# Side-chain substitutions in a minibinder for a quercetin dioxygenase-like cupin

The target is a quercetin dioxygenase-like cupin family protein from Dermacoccaceae, possibly a single domain of it.

Target sequence: MKTVRLDDVYPDERERAGESKVGRSALTLKGGGGQTLGQVLLTMNAGSQLADHNNPGEATLLVLSGEVTLGWADGSARLKAGEYTVIPQTKHRLDAHADSVVLLSVARTG

Starting binder: SKYDLSMILTLNPAEEDGGGMFIIDVLVDGKQVKSHIGFINKKTFNRLMKHFPEDASSIAINISEDTYKKLMNAKSDKEALKIVLEVLESQ

Modelled complex:
């Protein structure tokens, strides 16, 4: 992978999210079978969501643009651009309150 | 089933790694109720892409109640993907 300026990919990802039936697009920056680290740039329209799911390992969320809520059974975290959290290893969901771009990082454990 | 049950499978290639990631969204009456996310190797990515129209990054499929229940009860991303492959390759 060459150096990628993330701002350069936002317009195409925003367009793909706007055309999506689920209101989001994903760009795999790193990851494939056999790799420990996965990283996905997730572009979300306001009001879109990634419904309840689990990650296949330890995960973190960084908000690059916009505003989201990470929710799970026992709590939630509302994050704006520049904010970061460790994602709990339990069923969780992500809801975008504004057009948002987030970086999901996953360290696979199995 | 009294409900419209569907899924949307999205694939995104990893540029240099030869594989990629998938997202499976499960929908009831057009509303997302569960998702599965996973990372896959090049072989599996290419196997899934055979079922996609040219230049498409996602496909939407109406699913049976049995497939819906399996996807809702899947314990891992690998299990969910196996269910989807069975649907795609049974056509």
């Amino acid at each position: 992978m060459k150096t990628v300026r993330l701002d350069d990919v936002y317009p195409d990802e925003r367009e793909r999210a706007g055309e999506s039936k689920v209101g989001r697009s994903a760009l795999t920056l790193k990851g494939g079978g056999g790799q420990t680290l996965g990283q996905v740039l997730l572009t979300m329209n306001a009001g879109s969501q990634l419904a309840d799911h689990n990650n296949p390992g330890e995960a973190t969320l960084l908000v690059l643009s916009g505003e989201v809520t990470l929710g799970w059974a026992d709590g939630s975290a509302r994050l704006k651009a520049g904010e970061y959290t460790v994602i709990p290893q339990t069923k969780h969901r992500l809801d975008a309150h504004a057009d948002s771009v987030v970086l999901l990082s996953v360290a696979r454990t199995g | 089933s009294k409900y419209d049950l569907s899924m949307i499978l999205t694939l995104n290639p990893a540029e240099e790694d030869g594989g990629g990631m998938f997202i499976i969204d499960v929908l009831v009456d057009g509303k997302q109720v569960k998702s599965h996310i996973g990372f896959i190797n090049k072989k599996t990515f290419n196997r899934l892409m055979k079922h996609f129209p040219e230049d498409a990054s996602s496909i939407a499929i109406n699913i049976s109640e049995d497939t819906y229940k399996k996807l809702m009860n899947a314990k891992s991303d690998k299990e969910a993907l196996k269910i989807v492959l069975e649907v795609l390759e049974s056509q």

All structures and binding outcomes here are computed, and none has been checked by experiment.

## N41E

Is the N41E mutant expected to bind less well than its parent, the best design so far? No, comparable binding is predicted. In this binder loop, asparagine and glutamate both rest against target G33. The added charge finds no partner, and the starting design remains the parent.

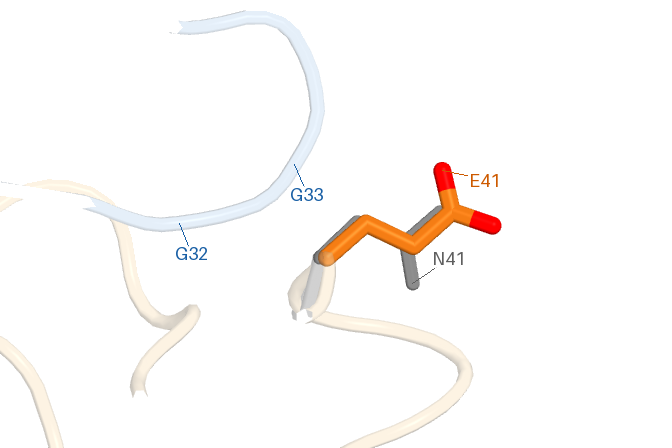
N41E beside target G32 and G33, with the old side chain gray, the new one orange and target residues blue. Only one of the repeated predictions is pictured each time, with dashes for its possible hydrogen bonds; only those that persist from model to model count as bonds in the text.

## F39I

Which direction does predicted binding move with F39I? Sharply downward. From the binder's third strand, F39 lies against target G31, G38, V40, V106 and R108. Isoleucine trades these for target G32, and binder I37 loses target L50. Glycines leave backbone exposed, a surface that a broad, flat ring probably covers better than a short, branched side chain. F39 stays.

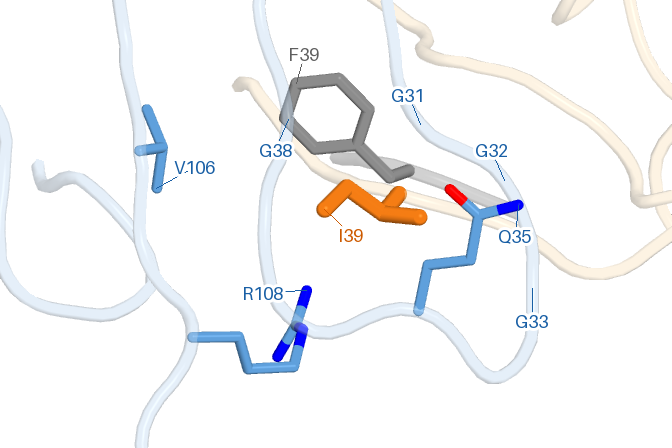
F39I with target G31, G32, G33, Q35, G38, V106 and R108.

## I40M

Is I40M predicted to be a stronger binder, a weaker binder, or no different? A stronger binder, as modelled. On the third strand, I40 makes a backbone hydrogen bond with target G33, whereas methionine only grazes target G31 to G33. Elsewhere, binder N12 gains contact with target L27 and further hydrogen bonds to T28, while binder A14 and I37 lose contacts. The benefit may therefore be indirect, through a small shift in how the binder sits. I40M is carried forward.

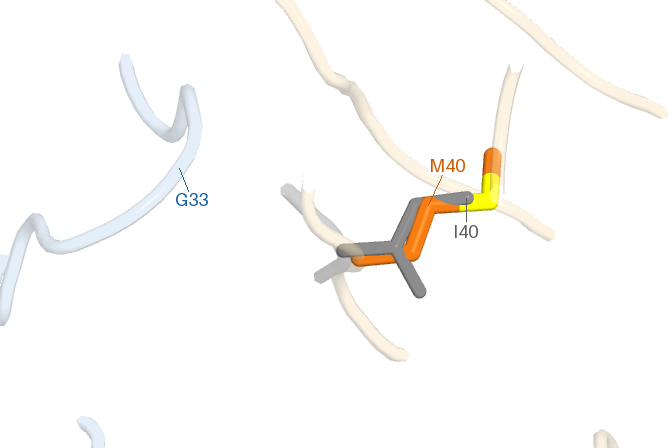
I40M beside target G33.

## N41L

What would you expect if N41L were applied to the binder? Weaker binding is predicted. Leucine sits closer against target G33 than the parent's asparagine does, but closer contact is not always useful. Since glutamate is tolerated here, this loop position may simply prefer a polar side chain. N41 is kept.

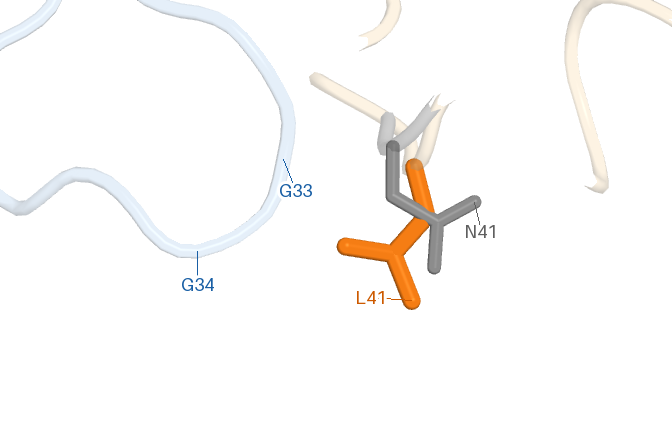
N41L beside target G33 and G34.

## S35T

How is binding affected by S35T? Negatively, by prediction. S35, on the binder's third strand, touches target L50 and hydrogen-bonds to the backbone of A51 and D52. Threonine keeps all this and adds packing against A51, but binder N12 loses a hydrogen bond to target T28. The extra methyl group may nudge the binder out of place where the two backbones meet. Serine stays.

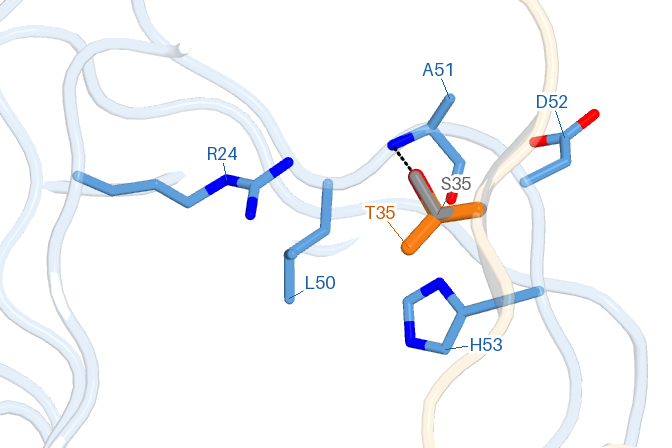
S35T with target R24, L50, A51, D52 and H53.

## D25E

Is the D25E mutant expected to bind less well than the parent? Yes, much weaker binding is predicted. On the binder's second strand, either acid touches target V22 and forms a salt bridge with R24. With glutamate, however, binder N12 loses hydrogen bonds to the backbone of target A26 and T28, along with its contact with L27. Binder I37 regains target L50, evidently too little to compensate. The longer side chain may preserve the salt bridge at the expense of the fit elsewhere, and D25 is retained.

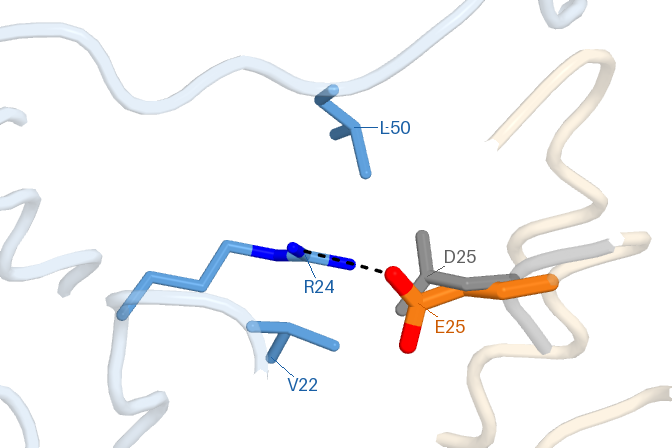
D25E with target V22, R24 and L50.

## D25N

Which way does binding move with D25N? Steeply downward, according to the prediction, and the mutant cannot be placed reliably on the target. Asparagine is about the size of aspartate but lacks the charge for a salt bridge with target R24. Taken with D25E, this suggests that both charge and length matter. The parent is unchanged.

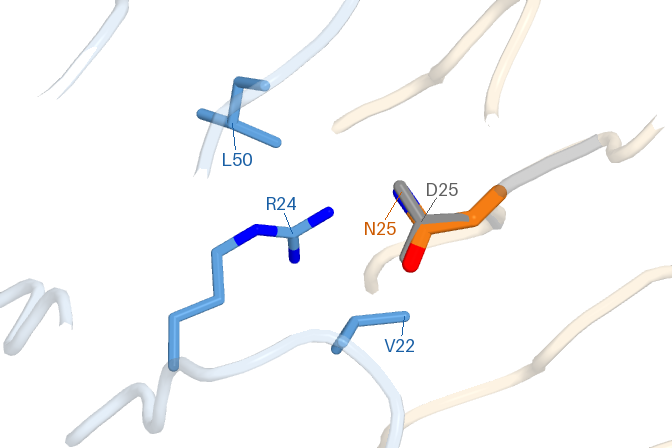
D25N overlaid on the parent's pose, with target V22, R24 and L50.

## F39M

Where does F39M belong: stronger, weaker or unchanged? Among the predicted weaker binders. Methionine still reaches target R108 and picks up G32, but gives up the ring's contacts with G31, G38 and V40. Binder N12 also loses hydrogen bonds to target T28. As with isoleucine, hydrophobic character alone seems a poor replacement for the ring's shape, so F39 remains.

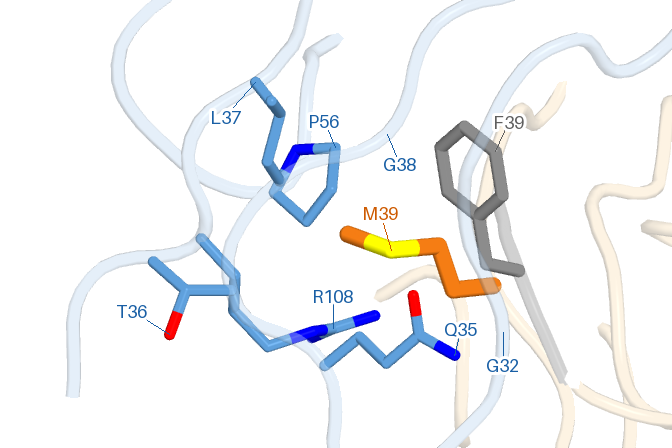
F39M with target G32, Q35, T36, L37, G38, P56 and R108.

## Q32G

What would you expect from Q32G? Roughly unchanged binding is predicted. Q32, on the binder's third strand, hydrogen-bonds to target R24 and leans against Q49. Glycine gives up these contacts but makes a backbone hydrogen bond to Q49, and binder I8 picks up target K21. The glutamine side chain appears dispensable, though removing it earns nothing and the substitution is dropped.

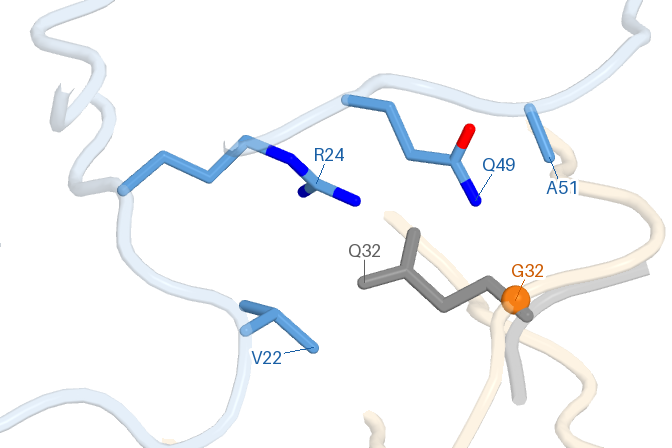
Q32G with target V22, R24, Q49 and A51.

## A14E

How does A14E affect binding? Hardly at all, in the model. This binder loop alanine only skims target T28, G31 and G32. Glutamate reaches target K30, but through packing, without a salt bridge. Binder M21 and I37 gain contacts while I8 and N12 lose some, and the changes may cancel. The parent keeps A14.

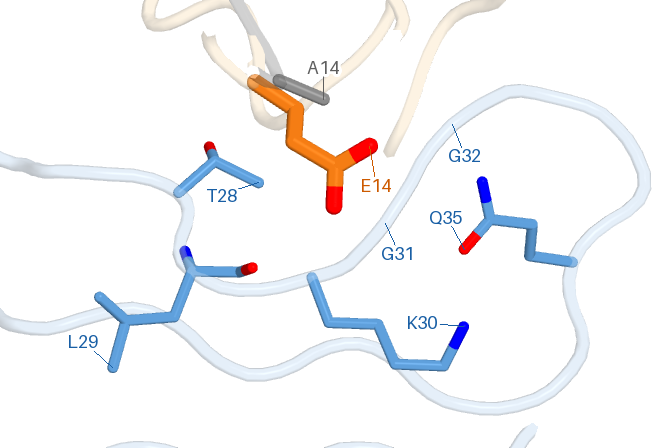
A14E with target T28, L29, K30, G31, G32 and Q35.

## G20E

Is weaker binding expected from G20E? Yes, a large loss is predicted. On the binder's second strand, both residues lie only loosely against target T28, G31 and G32. The surroundings do change: binder G19 and F39 find new contacts, but N12 loses hydrogen bonds to target T28, and D17 loses its bond to target Q35. Glycine may allow a backbone shape or a close approach that glutamate cannot, and it stays.

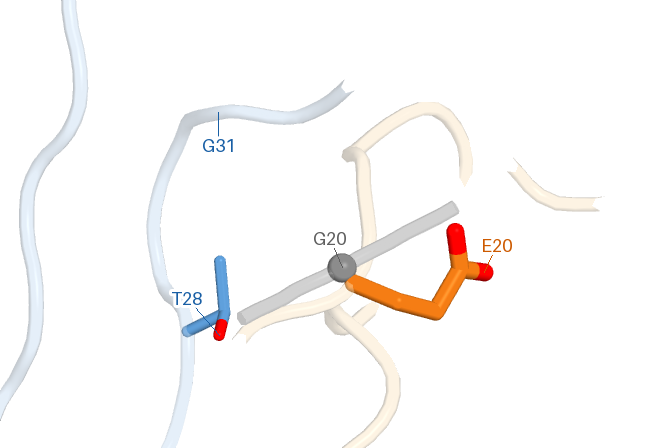
G20E beside target T28 and G31.

## S58E

Which direction does binding take with S58E? Upward, as computed. S58, on the binder's fourth strand, has no lasting contact with the target. Glutamate reaches a target loop, where it lies against S20 and hydrogen-bonds to both S20 and the backbone of K21. Binder I23 also gains contact with target R24, while Q32 loses its hydrogen bond to that arginine. The longer hydrogen-bond acceptor probably helps by extending the interface. S58E joins I40M in the new parent.

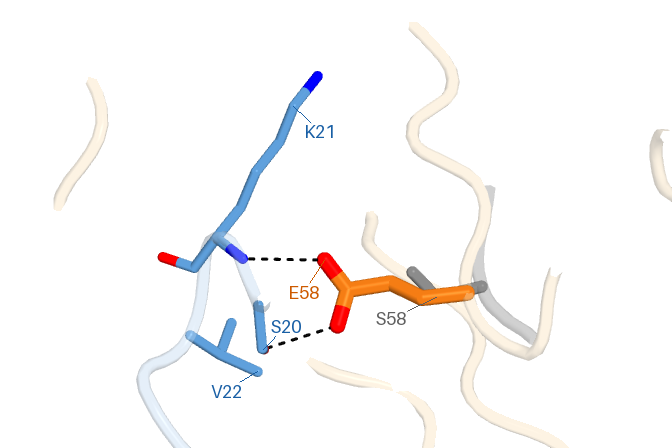
S58E with target S20, K21 and V22.

## S57G

Does S57G count as stronger, weaker or no change? No change is predicted. In the parent, this binder loop serine hydrogen-bonds to R16 in a target helix, and glycine loses the contact. A hydrogen bond at the rim may be worth little because water can replace it. With nothing gained, S57 is kept.

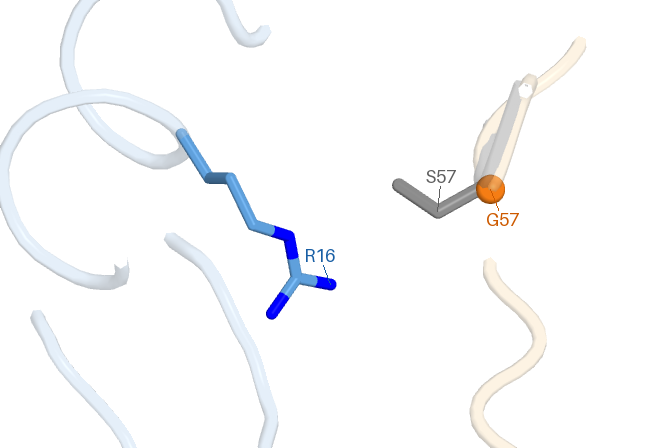
S57G beside target R16.

## D25R

What would you expect if D25R were modelled against the target? Far weaker binding is predicted, with no dependable pose for the complex. In place of the aspartate that pairs with target R24 and touches V22, the binder would present a long, positive side chain. Repulsion and crowding are both plausible, in keeping with the need for a short acid. D25 stays.

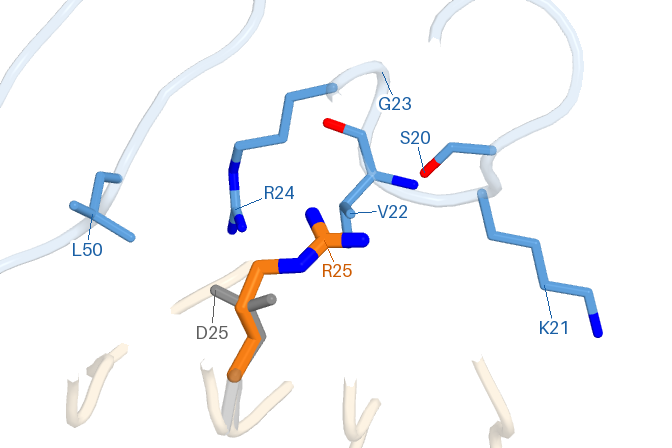
D25R overlaid on the parent's pose, with target S20, K21, V22, G23, R24 and L50.

## E16L

How is binding affected by E16L? Very negatively, in the prediction. E16, in a binder loop, only brushes target M1, and leucine makes no persistent contact. These contacts do not explain so large a loss. The loop may need a polar or acidic residue, but that is conjecture. The substitution is discarded.

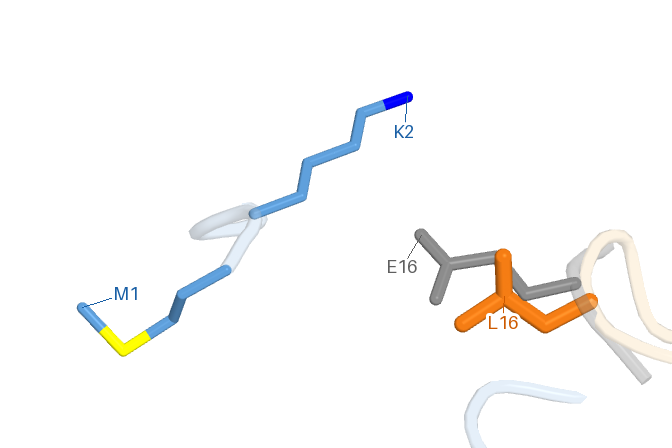
E16L near target M1 and K2.

## V33A

Is the V33A mutant expected to bind less well than the parent? No, similar binding is predicted. Valine and alanine alike make only glancing contact with target A51 from the binder's third strand. Binder I23 loses target L50 and F39 loses target V106, at no apparent cost. This side chain seems peripheral, and the parent retains V33.

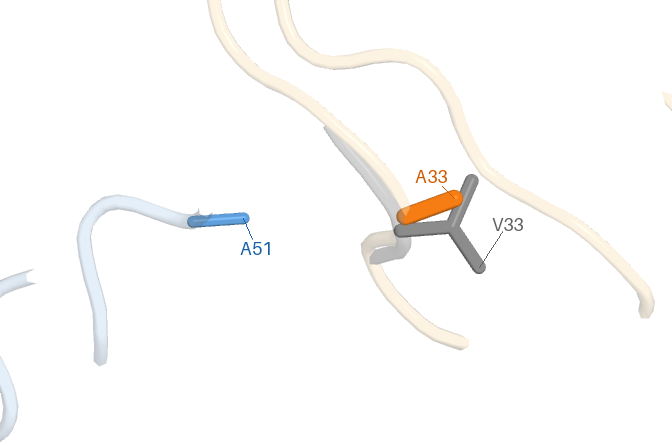
V33A beside target A51.

## M21F

Which way does binding move with M21F? Upward, by prediction. From the binder's second strand, M21 lies against target A26 and V40. Phenylalanine keeps both and also covers T28, probably filling this largely nonpolar strand surface more fully. Binder D17 gains a backbone hydrogen bond with target G33, Q32 bonds to the backbone of target Q49, and I37 takes up the contact with target L50 that I23 loses. M21F is carried forward.

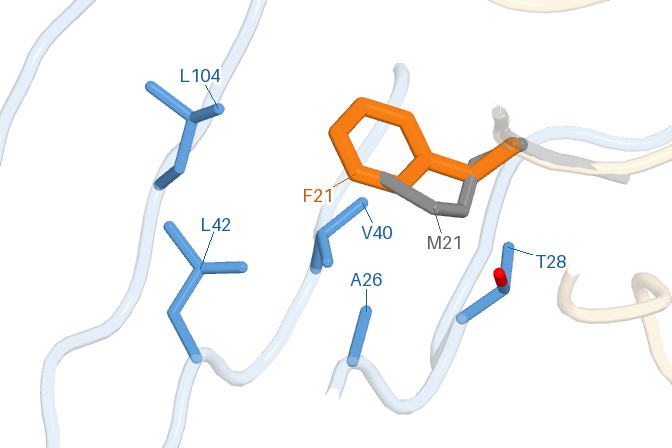
M21F with target A26, T28, V40, L42 and L104.

## M21F/I40M/S58E

The best design overall is M21F/I40M/S58E. It is predicted to bind far better than the starting design, and its interface is modelled with confidence.

Final binder: SKYDLSMILTLNPAEEDGGGFFIIDVLVDGKQVKSHIGFMNKKTFNRLMKHFPEDASEIAINISEDTYKKLMNAKSDKEALKIVLEVLESQ

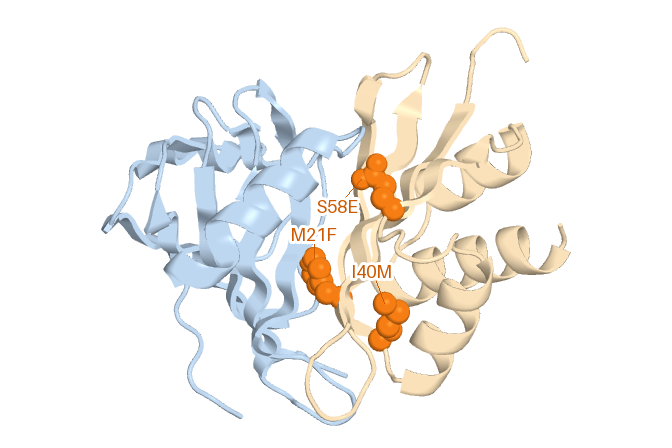
The final complex, with the target pale blue, the binder pale orange and the side chains that differ from the start as orange spheres.

## What this target wants from a binder

The predictions favor aromatic rings at binder positions 21 and 39. F21 covers target A26, T28 and V40, while F39 spans target G31, G38, V40, P56, V106 and R108. Methionine does less well at both, and isoleucine at 39 does much worse.

They also favor two well-placed acids: a short aspartate at binder position 25 for target R24, and a longer glutamate at 58 for target S20 and the K21 backbone. Lengthening, neutralizing or reversing the charge of D25 carries a heavy predicted cost.

Small residues are preferred at binder G20 and at S35, which pairs with the target backbone at A51 and D52. Methionine is favored over isoleucine at 40, perhaps indirectly, and leucine is best avoided at loop positions 16 and 41. Binder positions 14, 32, 33 and 57 tolerate the substitutions tried.

Finally, binder N12 hydrogen-bonds to target A26 and T28, D17 to target G33 and Q35, and I37 rests against target L50 and H53. None of these is substituted, so their importance is inferred, but several mutants with weaker predicted binding lose hydrogen bonds at N12. A substitution should be judged across the whole interface, since it can keep its own contacts and still disturb others.